# Reshaping a minibinder for an acylphosphatase

Our target is the acylphosphatase from *Candidatus* Nealsonbacteria.

Target sequence: MIFFRRKKEQKQGEEDKSSSSPFAKAREAKEKARAHIFVFGRVQGVLFRENTKKKAEKLGISGWVKNLRDGRVEAVFEGNKPSVEETVNWARKGPIWAKVDDFSVVWEDCRDEFKNFEIRYDL

Starting binder: SKEEIKEVEKIIYALEKEKKEIFDKVQDLIEKLQNGKLSKEEYKAILAEAKRYFEQLERIDRKLRRQIKKRQRLQKELKKQ

Modelled complex:
């Protein structure tokens, strides 16, 4: 498994308050995140999308997942940062019959773009 | 026409319902695999059953794609009127 980052971006909400305060930790737990991922391997025809939706709904993640014509799975996750991170980490392995050969994630600012999590289709 | 769009939507709903039912059956099989108390014969039977469900889901997915594309075309045609 190899991480690929397109950009080196840090969230520069540096020191909302002085470091280490309980309020800084509480704010981080409420922080929203957005992840855009691509998954390559034996990832189509193994219920990757359906299991992603199940995981996302359990964790309160909004966004979408779809199969690409080139054989990859693409998804966007929005939600609380710990929940998005957990969903991304799950997607690195995928469901039991998947074999993930390559994985990329781009972390973006959350836009509150989605109301639910859905499976989309290439048209 | 609006009537054609309604018929396509009925088909999509039925296909999505069927897909969910089969997905739930696959999840039940996964739970059996994860409990770890299976003979070799039981393990092989579960994998074969899961493969048959995956094939059914692929057929449903192709039908869904066709119907969703048809709905989009009909919606575009309705807007031209």
């Amino acid at each position: 498994m190899i991480f690929f980052r397109r950009k080196k971006e840090q969230k520069q909400g540096e020191e909302d308050k002085s470091s280490s305060s309980p309020f800084a930790k509480a704010r981080e737990a409420k922080e929203k995140a957005r992840a855009h991922i691509f998954v390559f391997g034996r990832v189509q025809g193994v219920l990757f999308r359906e299991n992603t939706k199940k995981k996302a709904e359990k964790l309160g993640i909004s966004g979408w997942v779809k199969n690409l014509r080139d054989g990859r799975v693409e998804a966007v996750f929005e939600g609380n940062k710990p929940s998005v991170e957990e969903t991304v980490n799950w997607a690195r392995k995928g469901p039991i019959w998947a074999k993930v050969d390559d994985f990329s994630v781009v972390w973006e600012d959350c836009r509150d773009e989605f109301k639910n999590f859905e499976i989309r289709y290439d048209l | 026409s609006k009537e054609e769009i309604k018929e396509v939507e009925k088909i999509i709903y039925a296909l999505e319902k069927e897909k969910k039912e089969i997905f739930d059956k696959v999840q039940d099989l996964i739970e059996k695999l994860q409990n770890g108390k299976l003979s070799k014969e039981e393990y092989k039977a579960i994998l074969a059953e899961a493969k048959r469900y995956f094939e059914q889901l692929e057929r449903i997915d192709r039908k869904l794609r066709r119907q969703i594309k048809k709905r989009q075309r009909l919606q575009k045609e309705l807007k031209k009127q």

Every structure and binding outcome we discuss is a computed prediction, not a laboratory measurement.

## Around the target's Trp97

We begin by mutating binder Ala50, which sits on helix 2 against target Trp97, to Phe. Set against the starting design, our first reference, the variant is predicted to bind less well. It has no reliable placement on the target, perhaps because a ring needs more room than Trp97 leaves.

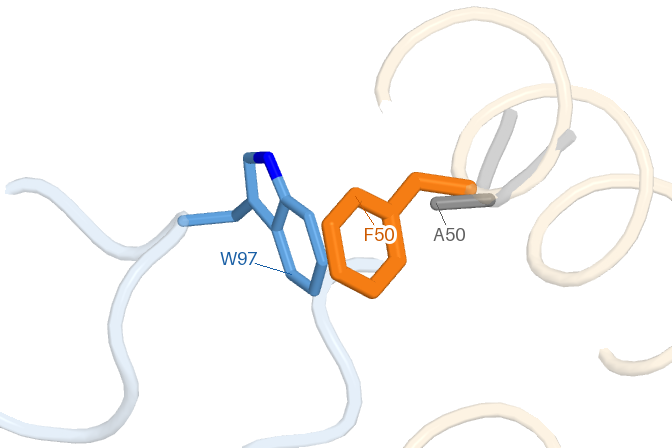
Ala50 to Phe beside target Trp97, overlaid on the reference pose, with the old side chain gray, the new orange and the target blue. These views use one predicted model apiece and draw its polar contacts as dashes; the discussion ignores those that don't recur across predictions.

Round two takes binder Ile30 to His, on helix 1, where isoleucine touches target Ile96 and Trp97. This mutation weakens predicted binding. Histidine keeps Ile96 but loses Trp97, suggesting that a polar ring covers this greasy patch poorly.

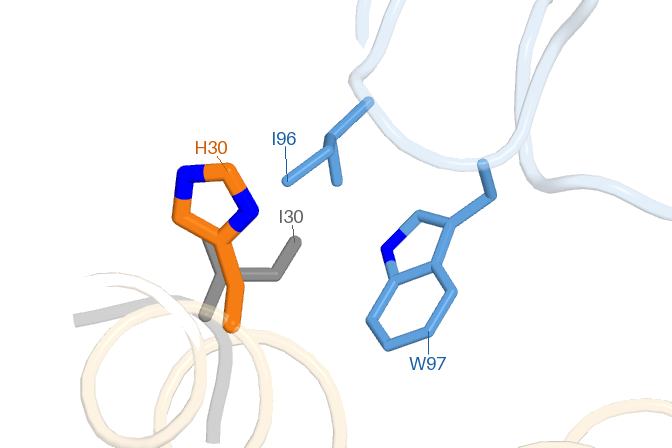
Ile30 to His, with target Ile96 and Trp97.

## The target's helix and C-terminal tail

Round three combines binder Lys19 to Ile, Leu57 to Val and Lys69 to Gly. Lys19 forms a salt bridge with target Glu50 and a hydrogen bond with Tyr121, Leu57 meets target Leu47, and Lys69 grazes target Leu123. With these mutations, predicted binding weakens sharply. No dependable complex emerges; losing Lys19's bonds, shortening Leu57 or putting glycine in a helix could each contribute.

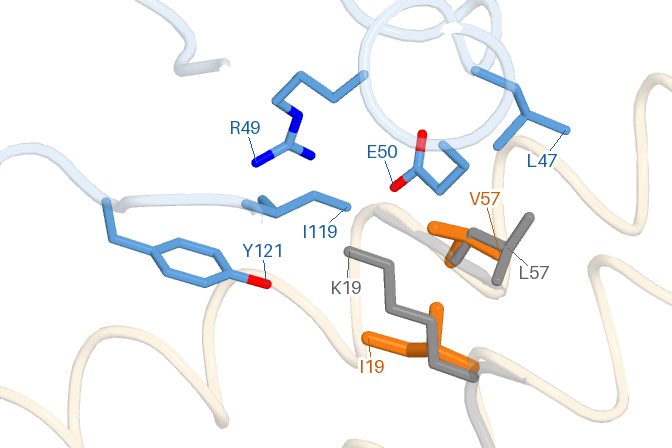
Lys19 to Ile and Leu57 to Val, overlaid on the reference pose near target Leu47, Arg49, Glu50 and Tyr121.

Next come binder Phe23 to Val, Gln27 to Arg and Ile68 to Met. Phe23 spans target Leu47, Glu50, Asn51 and Lys54, Gln27 brushes the latter two, and Ile68 rests on target Tyr121 and Leu123. With these in place, the modelled binder falls far below the reference. Its position is uncertain. Valine probably covers less than the ring did, though we cannot separate the mutations.

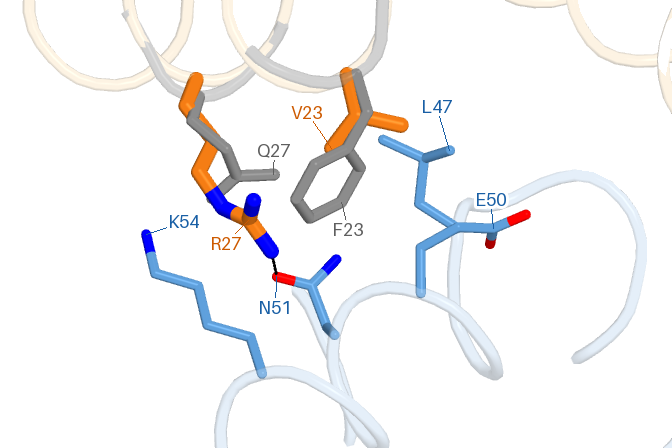
Phe23 to Val and Gln27 to Arg, with target Leu47, Glu50, Asn51 and Lys54.

Round five brings binder Lys17 to Gly, Asp28 to Val and Arg65 to Tyr. Only Arg65 engages the target, hydrogen-bonding to its Asp122 backbone near its like-charged Arg69. Compared with the reference, predicted binding is far inferior. There are no trustworthy contacts to read. Glycine and valine both favor helices less than many residues do, so the tyrosine need not be responsible.

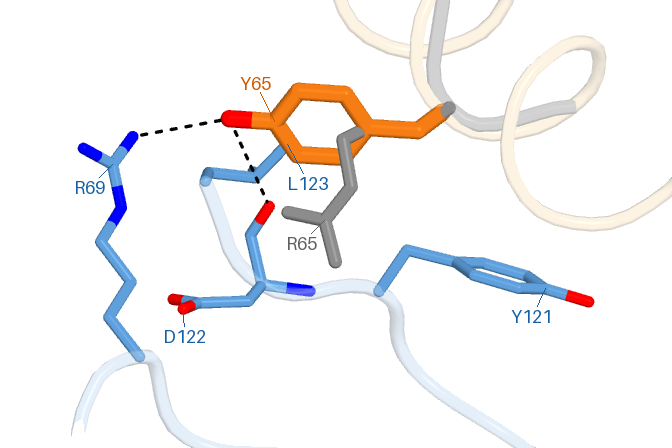
Arg65 to Tyr, with target Arg69, Tyr121, Asp122 and Leu123.

Now take binder Leu15 to Ile, at a helix 1 position without lasting target contact. This mutation leaves predicted binding about as it is. Isoleucine finds no partner either, and we keep the starting design.

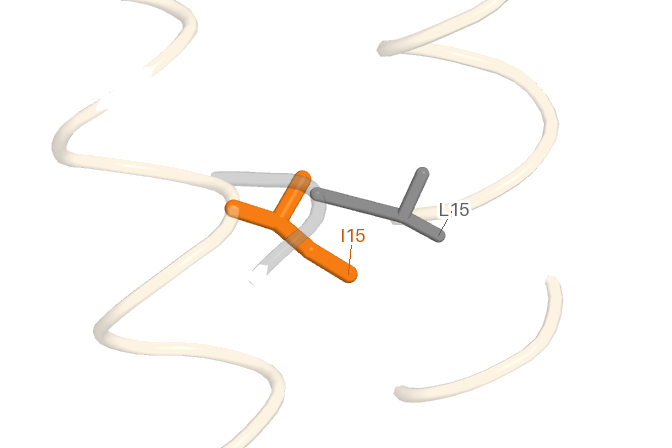
Leu15 to Ile, with no target residue close enough to show.

Round seven pairs binder Phe23 to Tyr, facing the target's helix, with Ile68 to Glu, facing its Tyr121 and Leu123. With this pair, computed binding drops steeply. The binder has no convincing placement, possibly because both mutations put polar groups where nonpolar side chains were packed.

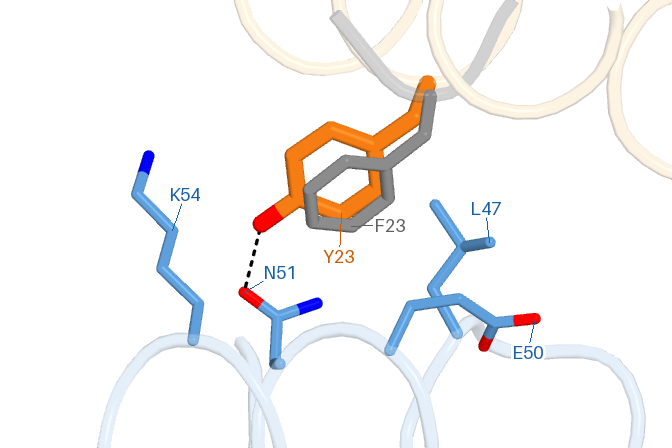
Phe23 to Tyr, with target Leu47, Glu50, Asn51 and Lys54.

Round eight changes that same ring, Phe23 to Thr, along with the binder's own Leu47 to Ile, a neighbor of target Trp97. With both in place, the binder is predicted to underperform the reference badly. The complex is unresolved; small, polar threonine may be a poor substitute for the ring, though the isoleucine could also matter.

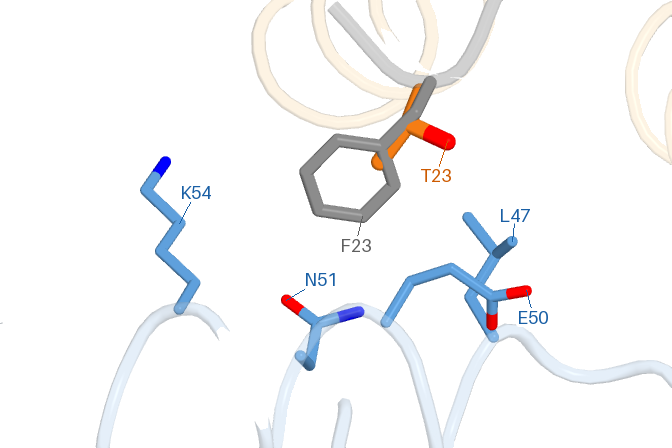
Phe23 to Thr, facing target Leu47, Glu50, Asn51 and Lys54.

Round nine makes binder Phe23 to Leu, Glu58 to Asp and Asp61 to Glu. Phe23 lies on the target's helix, Glu58 skims target Gly45, and Asp61 salt-bridges target Arg49 and hydrogen-bonds to Tyr121. Against the reference, computed binding proves far inferior. Again we have no reliable structure. Every Phe23 replacement has fared badly, which suggests the ring matters, but each came with other mutations.

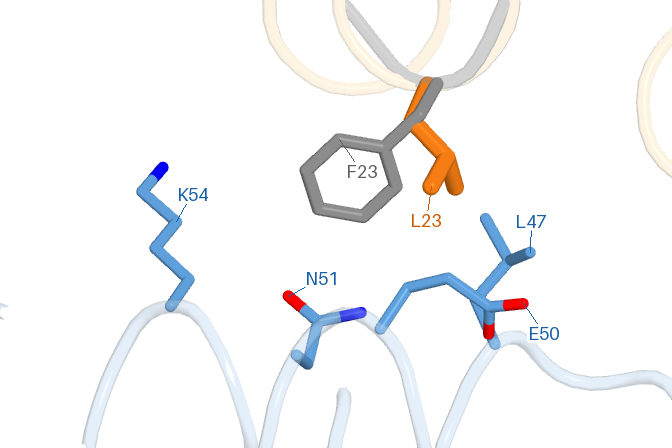
Phe23 to Leu, overlaid on the reference pose beside target Leu47, Glu50, Asn51 and Lys54.

## Along the binder's second helix

Round ten mutates binder Phe54, which touches target Leu47 and Trp97, to Ile. This mutation greatly strengthens predicted binding, and the variant becomes our reference. Isoleucine has the same partners, so the contacts alone do not explain the gain. A smaller hydrophobic side chain may let the surfaces settle together more comfortably.

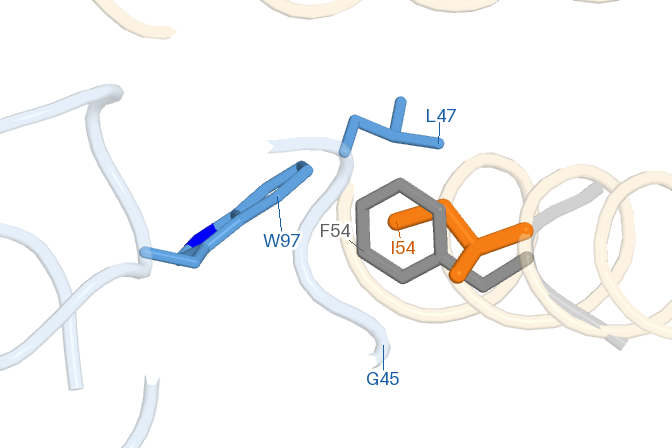
Phe54 to Ile near target Gly45, Leu47 and Trp97, with the old binder overlaid on the new pose.

On that background we try binder Lys40 to Ser and Leu57 to Phe. Lys40 has no stable partner, while Leu57 leans on target Leu47. With these two, predicted binding improves, and both carry forward.

Phe57 reaches target Glu50 as well as Leu47, and binder Glu58 settles against target Gly45. Binder Lys19 stops packing against target Glu50 and moves away from the like charge of Arg49. Since Ser40 makes no contact, the broader ring is the likelier cause, though it is not tested alone.

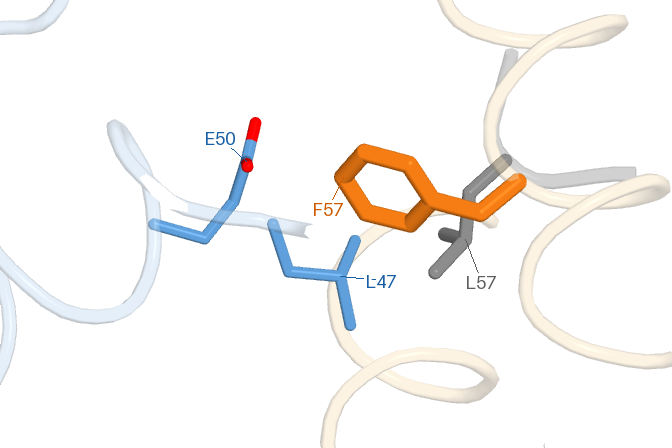
Leu57 to Phe, with target Leu47 and Glu50.

Round twelve combines binder Glu58 to Asn, Arg65 to Tyr and Ile68 to Leu. Glu58 touches target Gly45, and the other two lie against target Tyr121 and Leu123, with Arg65 still near target Arg69. With all three in place, the binder is predicted to outbind the reference, and replaces it.

Asn58 adds a hydrogen bond to the target's Gly45 backbone. Tyr65 keeps the packing and the bond to target Asp122 while shedding a probably repulsive charge, and Leu68 keeps isoleucine's partners. Binder Gln72 now meets target Leu123, although Lys19 loses its salt bridge. We cannot credit any one mutation. Notice that Tyr65 also appeared in round five, so its companions or its background seem to matter.

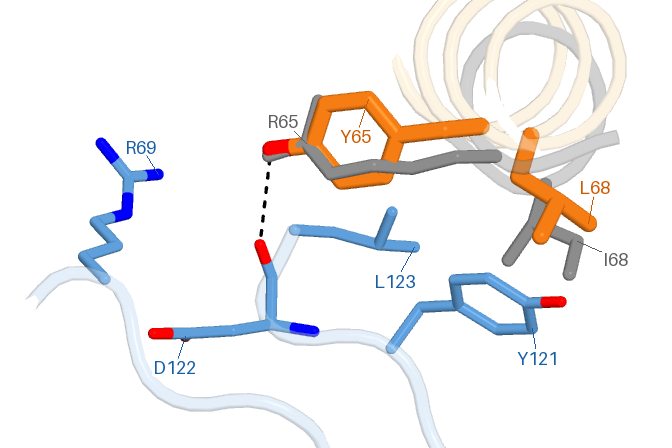
Arg65 to Tyr and Ile68 to Leu, with target Arg69, Tyr121, Asp122 and Leu123.

Next are binder Ile54 to Glu and Leu64 to Ile. Ile54 contacts target Leu47 and Trp97, and Leu64 contacts target Tyr121. Set against the reference, this variant has inferior predicted binding, so we drop it.

Glu54 loses Trp97, while Ile64 retains Tyr121. Binder Phe23 slips off target Leu47 and Gln72 off target Leu123, even as the Lys19 salt bridge returns. A charge between hydrophobic residues is the likely, though unisolated, problem.

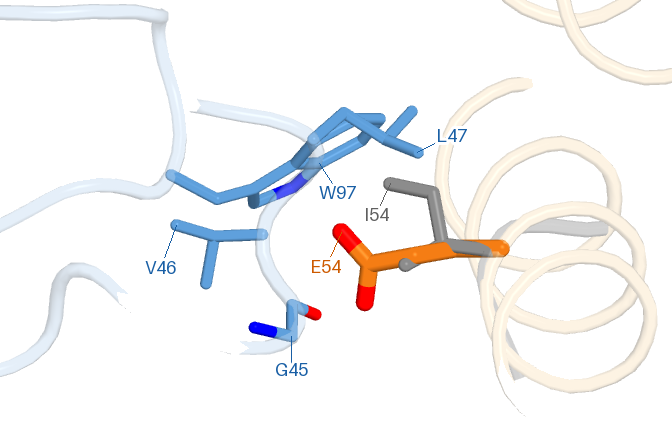
Ile54 to Glu, with target Gly45, Val46, Leu47 and Trp97.

## The rim of the interface and beyond

Round fourteen makes binder Glu3 to Arg, Ile46 to Thr and Lys70 to Arg, all at positions without regular target contact. These mutations leave predicted binding essentially unchanged, and the reference stays. The new side chains remain unengaged, and a contact between binder Leu33 and target Trp97 brings no evident benefit.

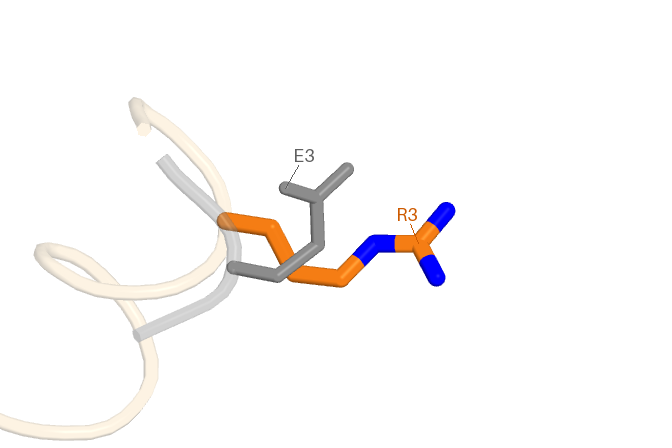
Glu3 to Arg, with no target residue within drawing range.

Now consider binder Glu4 to Gln, Lys32 to Arg and, in the connecting loop, Asn35 to His. None of the originals holds on to the target. With these, computed binding holds steady. The replacements also stay clear of it, and we do not keep them.

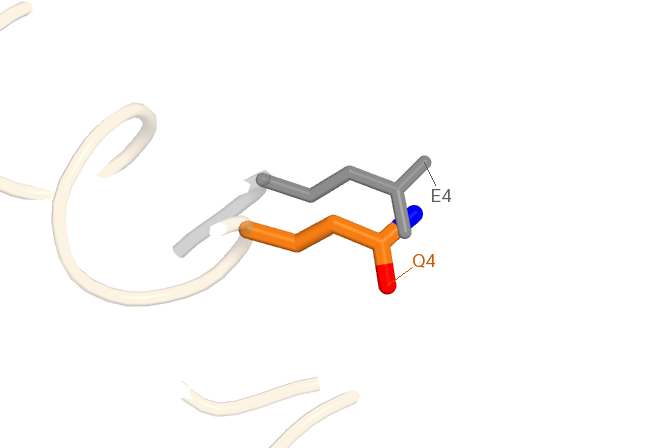
Glu4 to Gln, with no target residue nearby.

Round sixteen takes binder Leu47 to His and Gln72 to Val; the originals touch target Trp97 and Leu123, respectively. With both in place, the modelled binder appears to match the reference, which we retain. Both contacts survive, His47 adds a hydrogen bond to Trp97, and binder Lys51 reaches that ring too. Perhaps the new bond only repays the cost of taking histidine out of water.

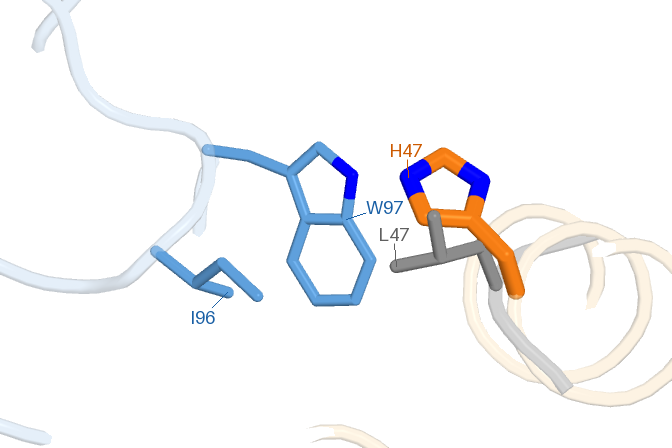
Binder Leu47 to His, with target Ile96 and Trp97.

Round seventeen repeats binder Leu47 to His beside target Trp97, now with Glu55 to Ala at a noncontacting position. Its predicted binding is indistinguishable from that of the reference, which stands. The hydrogen bond reappears, and binder Leu33 and Lys51 both touch Trp97. Extra contacts, then, need not make a better design.

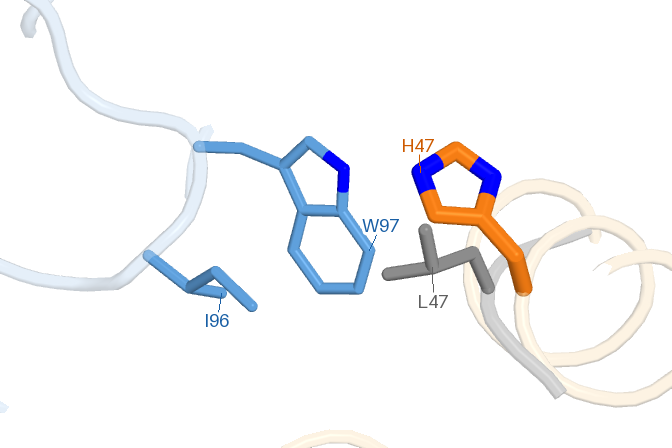
Binder Leu47 to His, again beside target Ile96 and Trp97.

Round eighteen mutates binder Val8, on helix 1 away from the interface, to Thr. This leaves predicted binding much as it is. Threonine makes no contact either, and we keep valine.

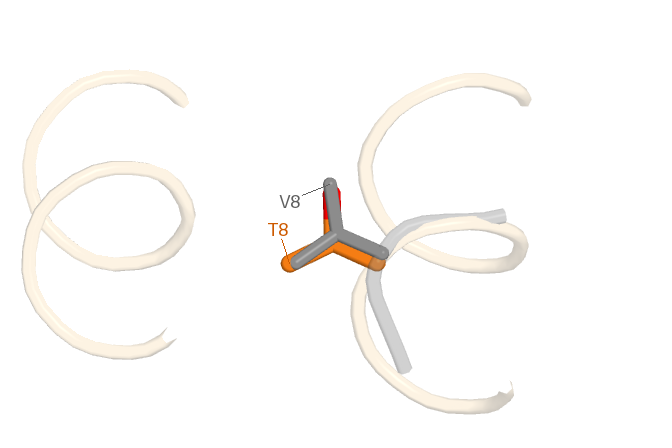
Val8 to Thr, with no target residue close enough to draw.

## The interface as a whole

Our best design comes from round twelve and is predicted to bind far better than the start, with a confidently modelled interface. It carries Lys40 to Ser, Phe54 to Ile, Leu57 to Phe, Glu58 to Asn, Arg65 to Tyr and Ile68 to Leu.

Final binder: SKEEIKEVEKIIYALEKEKKEIFDKVQDLIEKLQNGKLSSEEYKAILAEAKRYIEQFNRIDRKLYRQLKKRQRLQKELKKQ

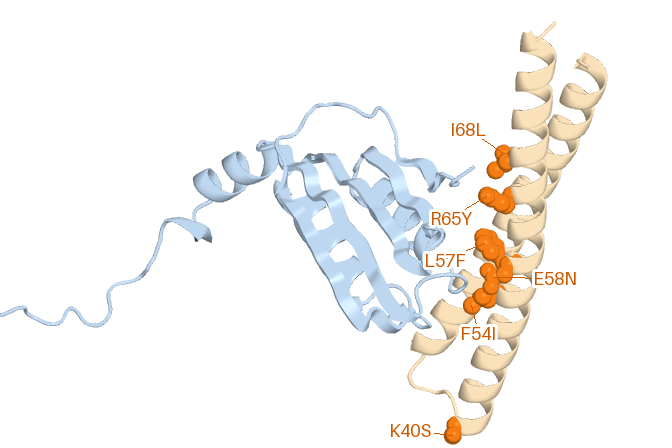
The final complex, with the target pale blue, the binder pale orange and the mutated side chains as orange spheres.

So what does this target want? Around its Leu47 and Trp97, the predictions favor hydrophobic side chains of carefully matched size. Single mutations give the clearest evidence: the binder does better with Ile than Phe at 54, Ala than Phe at 50, and Ile than His at 30. Combined mutations suggest phenylalanines at 23 and 57, reaching from target Leu47 onto the neighboring helix.

Along the target's Tyr121 and Leu123, the favored design offers uncharged packing from Leu64, Tyr65 and Leu68. Its polar links include binder Asn58 to the target's Gly45 backbone, Asp61 to target Arg49 and Tyr121, Lys19 to target Tyr121, and Gln27 to target Asn51.

The predictions argue against bulk at binder position 50 and, more tentatively, against charge at 54 or 68, replacing Phe23, or putting glycine in the helices. Mutations confined to positions outside the interface offer no predicted gain.